# Reading a nanobody's interface with an Amycolatopsis protein

The target is a DUF6801 domain-containing protein from Amycolatopsis: MGFRRFLTASTATVLVLAGTAGPARAATTYDTPPGGVLYNCTFPGVGPQPVTAVAEFTGPDGVAAGSTFPITGISGTIYLGTTTRNLMRALGYDGVRGTGMVPVTASNATLDSSTGGTIPEQYWPPLTGTIGFAAGSESFVAGGPGVIVFGTGTPFSLTLQFHRAPNNTWTTAWVSSCTLKVTSPAQNTLFSPDLLVT

The starting binder is a 118-residue nanobody: EVQLVESGGGVVQPGGSLRLSCAASGFTFSNQIDYWYRQAAGIERELIATIFLGDDKDYVDSVKGRFTISRDNSENTMYLQMNSLRAEDTGLYYCARERLRGRGTIYWGQGTLVTVSS

Backbone model:
């Protein structure tokens, strides 16, 4: 079994940094809609190509109005379309690494900071083609009482290197530019659940 | 709970045919990737056929032209039609389904044994 998709332990780890002694905050997993979110991303030798993205992250199960809060463990998978998978195979590419993630947006909150994500070195068994990202983090300042609704961001970019199977080398960096695909009816691009602000 | 159950394995002579079925339960999403894997004794499980999003199909060279993957989403079932079977096709055959949520979750069947012998 060649699971080339990165697998992490499902443990929600709450890390309190910088010398805080307080208890770990309650945590909730936020997920993209079932079936994922459609984007168009650019790849070597072709223009924009359809991809499907899924993502998850850990965040608090509630926040106070005006407070700063993190979301962590932003991770997911970008599934390549058939044209892109066939081109990668024809070029002899069987893997990917780099940096980037699907960014998380928030209603009723202001983005404070982002670390970006990582794309660990990963390889594609035959008949597959994915870009797994992980270890993303963002910080927000909550708005007024109500809810925060998280969404998938657009545009964004990934910085990728591809592995060349025939000679065991990596390409130079490629910047993949990604934008939400316009669909009819309009697709659901929102994470669930919502975050309560009191 | 999500469950996948394979059926249709058995003993067949070289050149024969079998049709494997994989019934899914506890799974209501329609937008998924479906797989057939096989595992011969002493080797790693090998992905042999995939139905991607949008119903595009692909196969490894060793089965292309002989095996056909299909699915019926209304019956929540996927299939593998295996023709022109060879001794080297002997093994446990697993269906798998990838749910597009979270980071992507793959669910596995228990396996059904196919034996090709004269």

The site spans target strands bearing V54, E56 and Y79, loops around G35 and L127, and helical residues T82, R85 and R89. Numbering is sequential along each chain, with no antibody scheme.

Every structure and every shift in binding here is computed rather than measured. Each round is compared with the parent, the best design so far.

## Round 1: F52->N and L100->F

Q: What consequence do F52->N and L100->F have for binding?

A: Predicted binding becomes far weaker. In the parent, F52 in CDR2 rests against target R85 and L127, while L100 in CDR3 nestles among target G35, T52, V54 and Y79. The variant has no reliable placement, and neither change can be blamed alone.

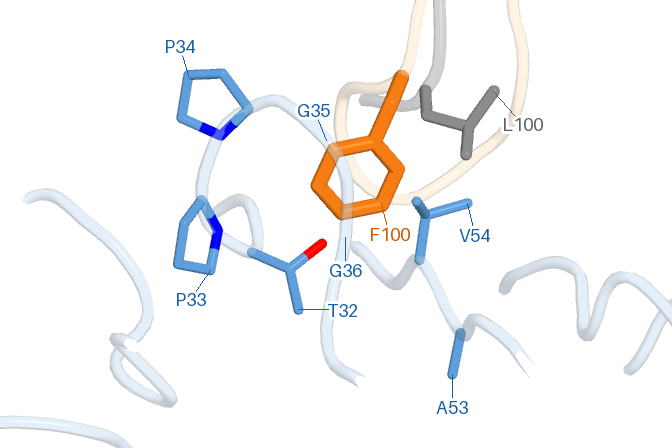
L100->F laid onto the parent's pose near target G35 and V54, with the old side chain gray, the new orange and target residues blue. In every panel, a dashed line is a polar contact in that particular model; the discussion ignores those that don't recur across predictions.

## Round 2: N31->D and I106->R

Q: Good or bad for binding: N31->D with I106->R?

A: Good, by prediction, and both are carried forward. In CDR1, position 31 still touches target G35 but gives up its hydrogen bond to that backbone. Position 106 in CDR3 makes no lasting contact before or after, and binder L100 loses target T52. These contacts do not explain the gain.

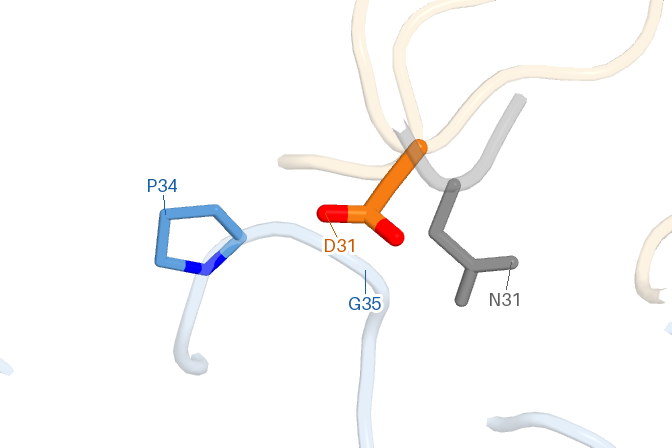
N31->D beside target P34 and G35.

## Round 3: I33->F and R101->S

Q: Does binding get worse or better with I33->F and R101->S?

A: Far worse, the prediction says. Either residue at CDR1 position 33 meets target Y79. In CDR3, R101 forms a salt bridge with the target's D31, whereas serine only grazes target T32 and V54. That loss may matter, though the bulkier F33 could contribute.

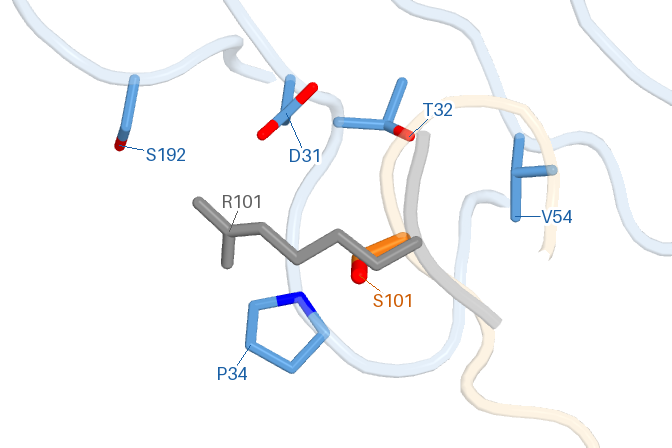
R101->S near target D31, T32 and V54.

## Round 4: D56->W and L100->W

Q: Do D56->W and L100->W reduce binding?

A: Yes, they greatly reduce predicted binding. The binder sits differently: CDR2 position 56 trades a hydrogen bond with target T82 for contact with target L38, and W100 touches target V54 and Y79 without leucine's backbone bond to G35. The original arrangement may lack room for one or both rings.

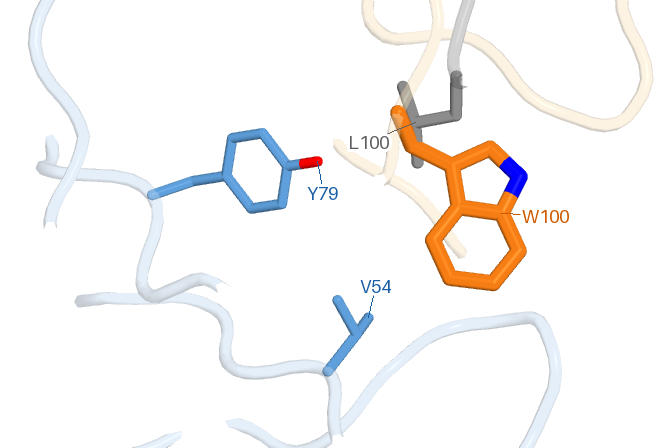
L100->W near target V54 and Y79, with the parent laid onto the new pose.

## Round 5: R101->Y

Q: How does R101->Y rate as a change to binding?

A: Beneficial, as modelled, and this variant becomes the parent. Tyrosine gives up the salt bridge but lies against target D31 and P34; aromatic rings often pair well with proline. Elsewhere, binder T50 gains a hydrogen bond to the target's L127 backbone, and L100 regains target T52, suggesting a better overall fit.

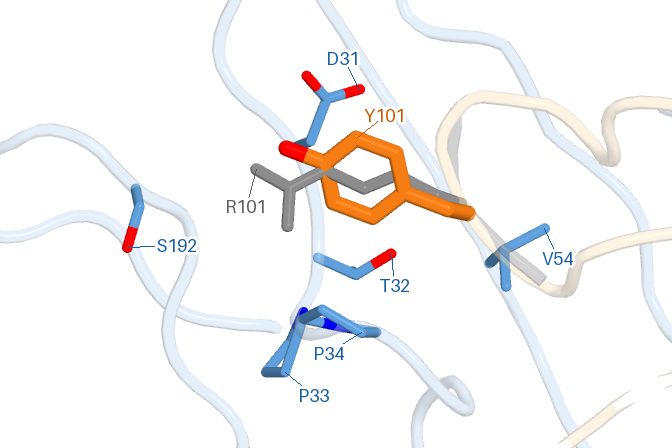
R101->Y beside target D31 and P34.

## Round 6: L53->F

Q: How does binding shift, if at all, with L53->F?

A: It is predicted to shift downward. This CDR2 side chain moves from target T52 to Y79. Binder D31 loses target G35, and binder T50 and F52 both lose target L127. The larger ring seems to unsettle contacts well beyond its own.

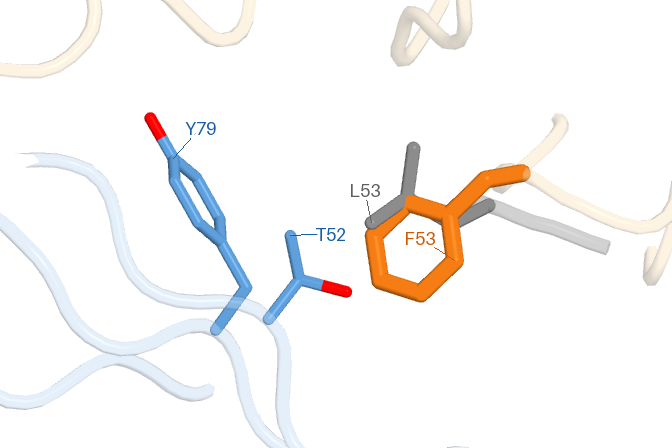
L53->F with target T52 and Y79.

## Round 7: Y101->S

Q: What does Y101->S do to binding?

A: Computed binding becomes weaker. Serine merely brushes target V54, where tyrosine covers target D31 and P34, and the T50 and L100 contacts gained in round 5 disappear. Position 101 appears to need enough bulk to reach its partners.

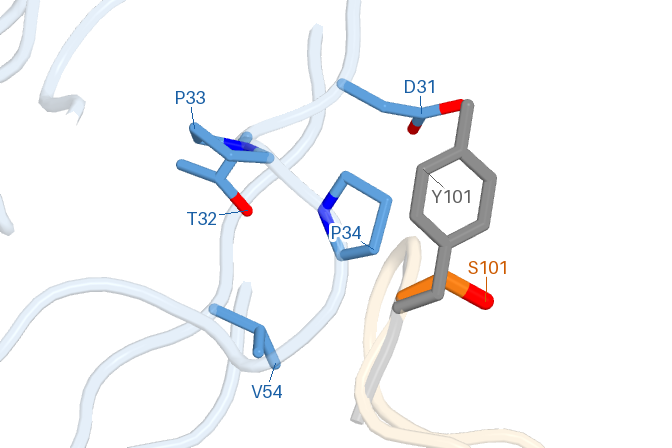
Y101->S near target D31, P34 and V54.

## Round 8: G102->R

Q: Is G102->R good or bad for binding?

A: Bad, in the prediction. This CDR3 position keeps its backbone hydrogen bond with target A55, yet binder T50 loses its bond to target L127. Adding a side chain may subtly alter how the loop sits, though the local contacts show no cause.

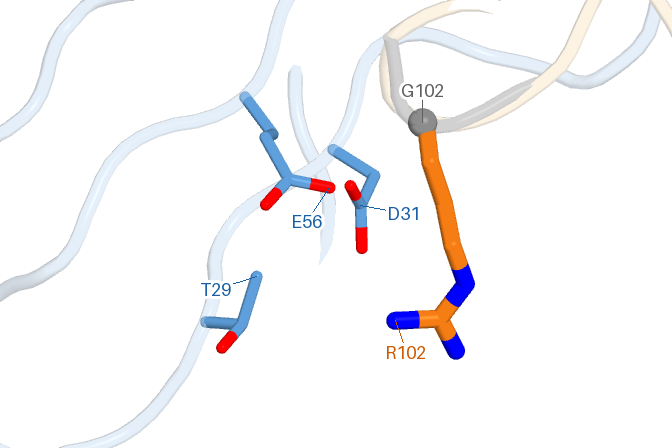
G102->R near target T29, D31 and E56.

## Round 9: F52->K and L100->Q

Q: Is binding worse or better with F52->K and L100->Q?

A: Far worse, as computed. Lysine replaces the ring lying against target R85 and L127, and glutamine replaces the leucine beside target V54 and Y79. No dependable pose emerges. Losing nonpolar contact is a plausible cause, but this round cannot separate the two changes.

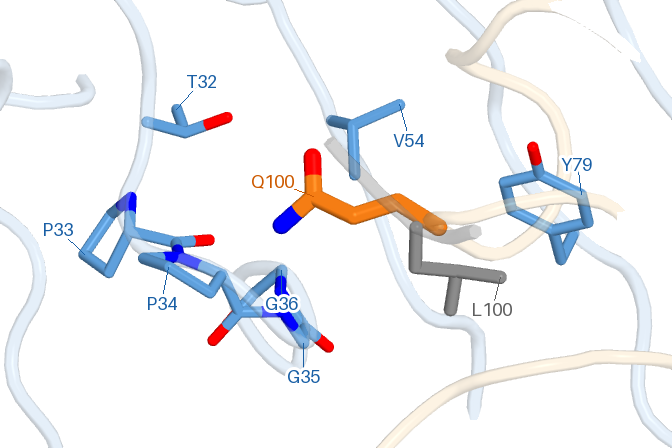
L100->Q laid onto the parent's pose near target P34, G35, V54 and Y79.

## Round 10: D56->H

Q: Does D56->H reduce binding?

A: Yes, predicted binding falls sharply. Aspartate touches and hydrogen-bonds to target T82, while histidine only skims target V54. The binder shifts, D58 loses its salt bridge with target R89, and L100 leaves target T52. A small hydrogen-bond acceptor here probably helps position CDR2.

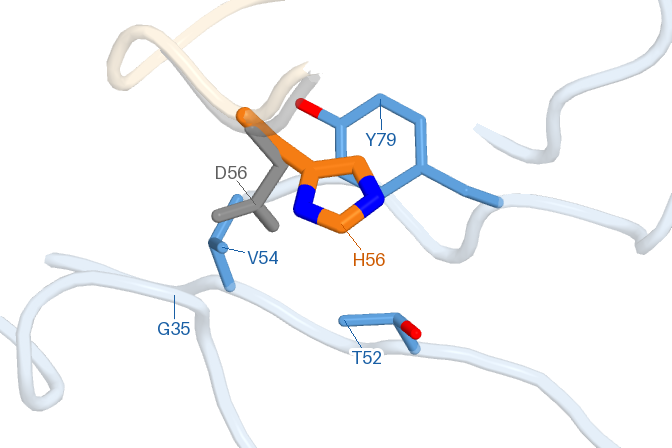
D56->H near target T52, V54 and Y79, with the parent laid onto the new pose.

## Round 11: L100->Q

Q: How would you rate L100->Q for binding?

A: Very harmful, by prediction. Leucine bonds backbone to backbone with target G35 and fits against target T52, V54 and Y79; with glutamine, the binder cannot be placed with confidence. This change suffices without F52->K, probably because a polar amide suits this largely nonpolar patch poorly.

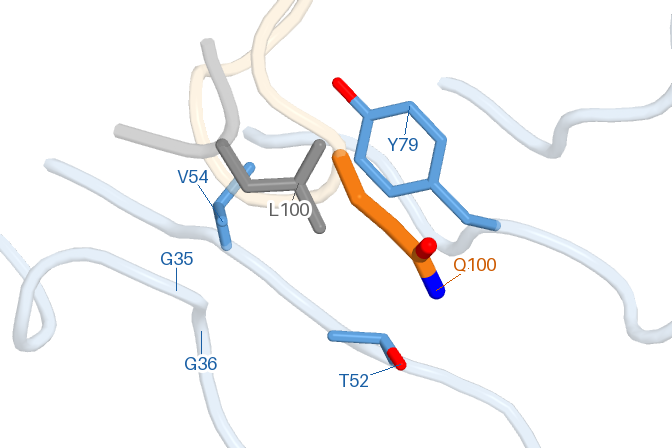
L100->Q laid onto the parent's pose among target G35, T52, V54 and Y79.

## Round 12: R103->E

Q: Which way, if any, does binding move with R103->E?

A: Downward, as modelled. In CDR3, R103 forms a salt bridge with target E56. Glutamate still lies along target E56, S75 and G76 and keeps the backbone bond to T77, but brings two negative charges together. Repulsion likely outweighs its new hydrogen bond to target S75 and binder F29's added contact with target P34.

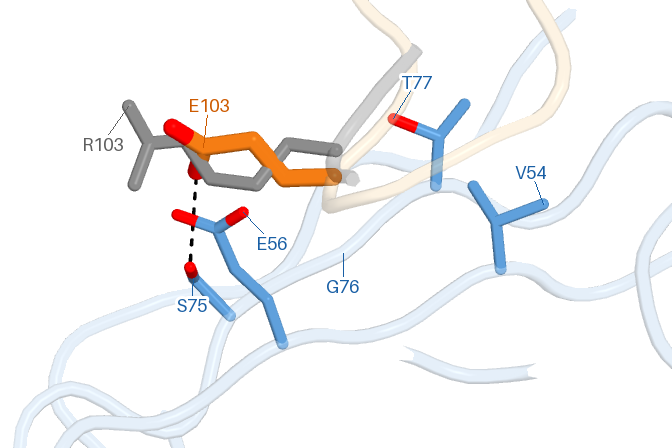
R103->E beside target E56, S75 and T77.

## Round 13: R103->P

Q: What follows for binding from R103->P?

A: Binding is expected to weaken. Proline touches target E56 and retains the backbone bond to target T77, but loses the salt bridge and the reach to S75 and G76. Binder G102 also loses its bond with target A55, perhaps because proline constrains the loop.

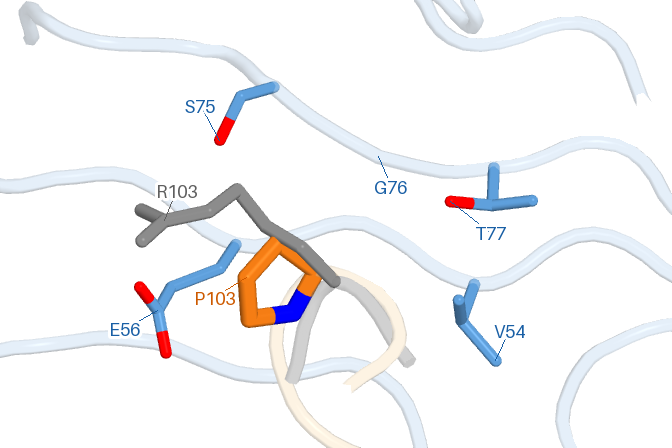
R103->P near target E56, G76 and T77.

## Round 14: G102->Y

Q: Good or bad for binding: G102->Y?

A: Very bad, the computation suggests. Tyrosine finds no stable contact, and the backbone bond with target A55 goes. So do those from L100 to target G35 and from R103 to target T77. A ring here seems to keep CDR3 from lying close.

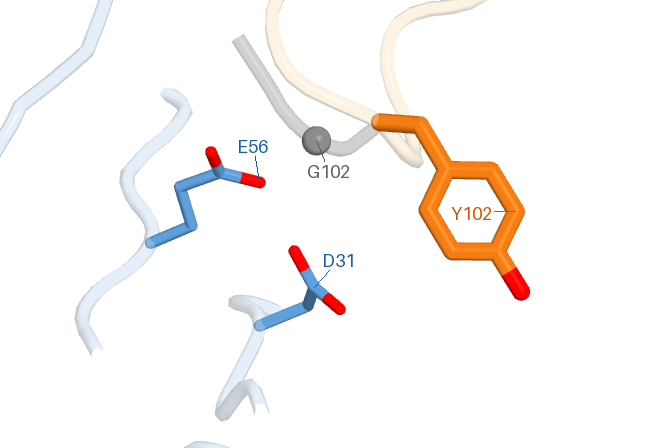
G102->Y near target D31 and E56.

## Round 15: G102->M and R103->S

Q: Do G102->M and R103->S make binding worse or better?

A: Much worse, by prediction. Methionine only grazes target D31 and E56, and serine keeps just a contact with E56. The salt bridge and the backbone bonds to target A55 and T77 vanish. Either change could contribute.

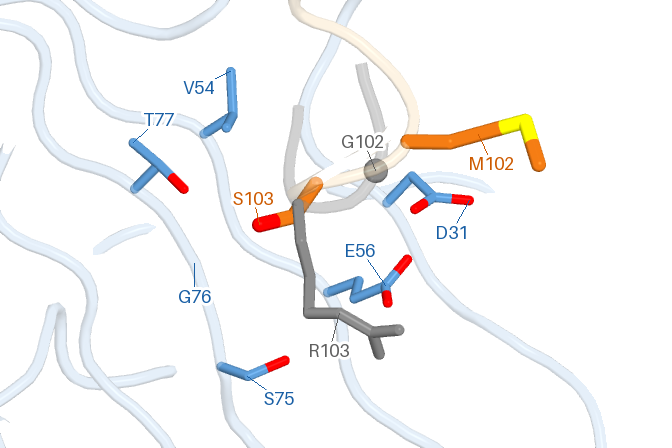
G102->M and R103->S near target D31, E56 and T77.

## Round 16: D31->E and E98->W

Q: Do the binder changes D31->E and E98->W reduce binding?

A: Yes, modelled binding drops steeply. The parent's D31 touches target G35, and its CDR3 residue E98 rests on and hydrogen-bonds to target Y79. The variant has no trustworthy pose. Tryptophan might crowd Y79, but neither change is tested alone.

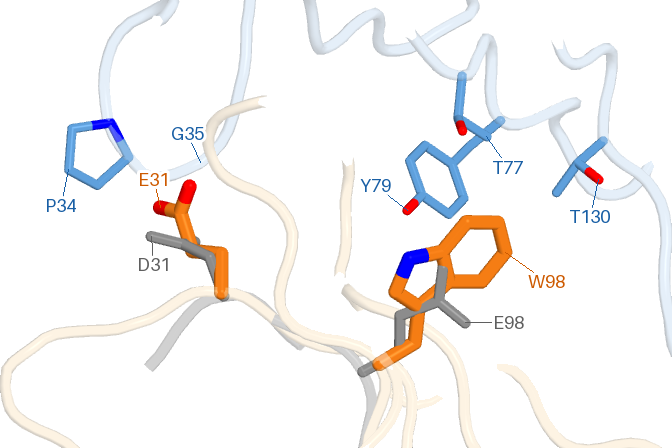
D31->E and E98->W laid onto the parent's pose near target G35 and Y79.

## What this target wants

The best design is the round 5 variant, carrying N31->D, R101->Y and I106->R: EVQLVESGGGVVQPGGSLRLSCAASGFTFSDQIDYWYRQAAGIERELIATIFLGDDKDYVDSVKGRFTISRDNSENTMYLQMNSLRAEDTGLYYCARERLYGRGTRYWGQGTLVTVSS

It is predicted to bind far better than the start, with a confidently modelled interface.

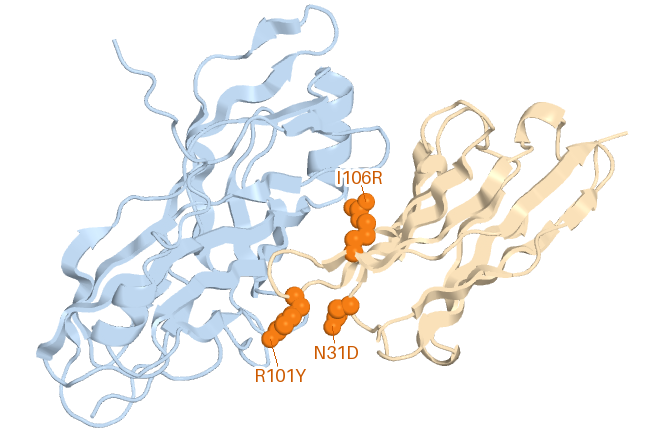
The final complex, target pale blue and binder pale orange, with side chains that differ from the start as orange spheres.

The predictions favor a CDR3 whose backbone lies close enough to bond with target G35, A55 and T77. That goes with nonpolar leucine at 100, aromatic tyrosine at 101 against target P34, glycine at 102, and positively charged arginine at 103 facing target E56.

In CDR2, they favor leucine at 53 and aspartate at 56, beside target T82. The best design also keeps I33 and E98 on target Y79, D58 paired with target R89, and L47, T50, F52 and V60 around target L127, though none of these supporting positions is changed alone.

The predictions argue against glutamine at binder position 100, serine at 101, bulky side chains at 102, an acid or proline at 103, and larger rings at 53 or 56. Aromatics at 100 also fare poorly, though only alongside other changes.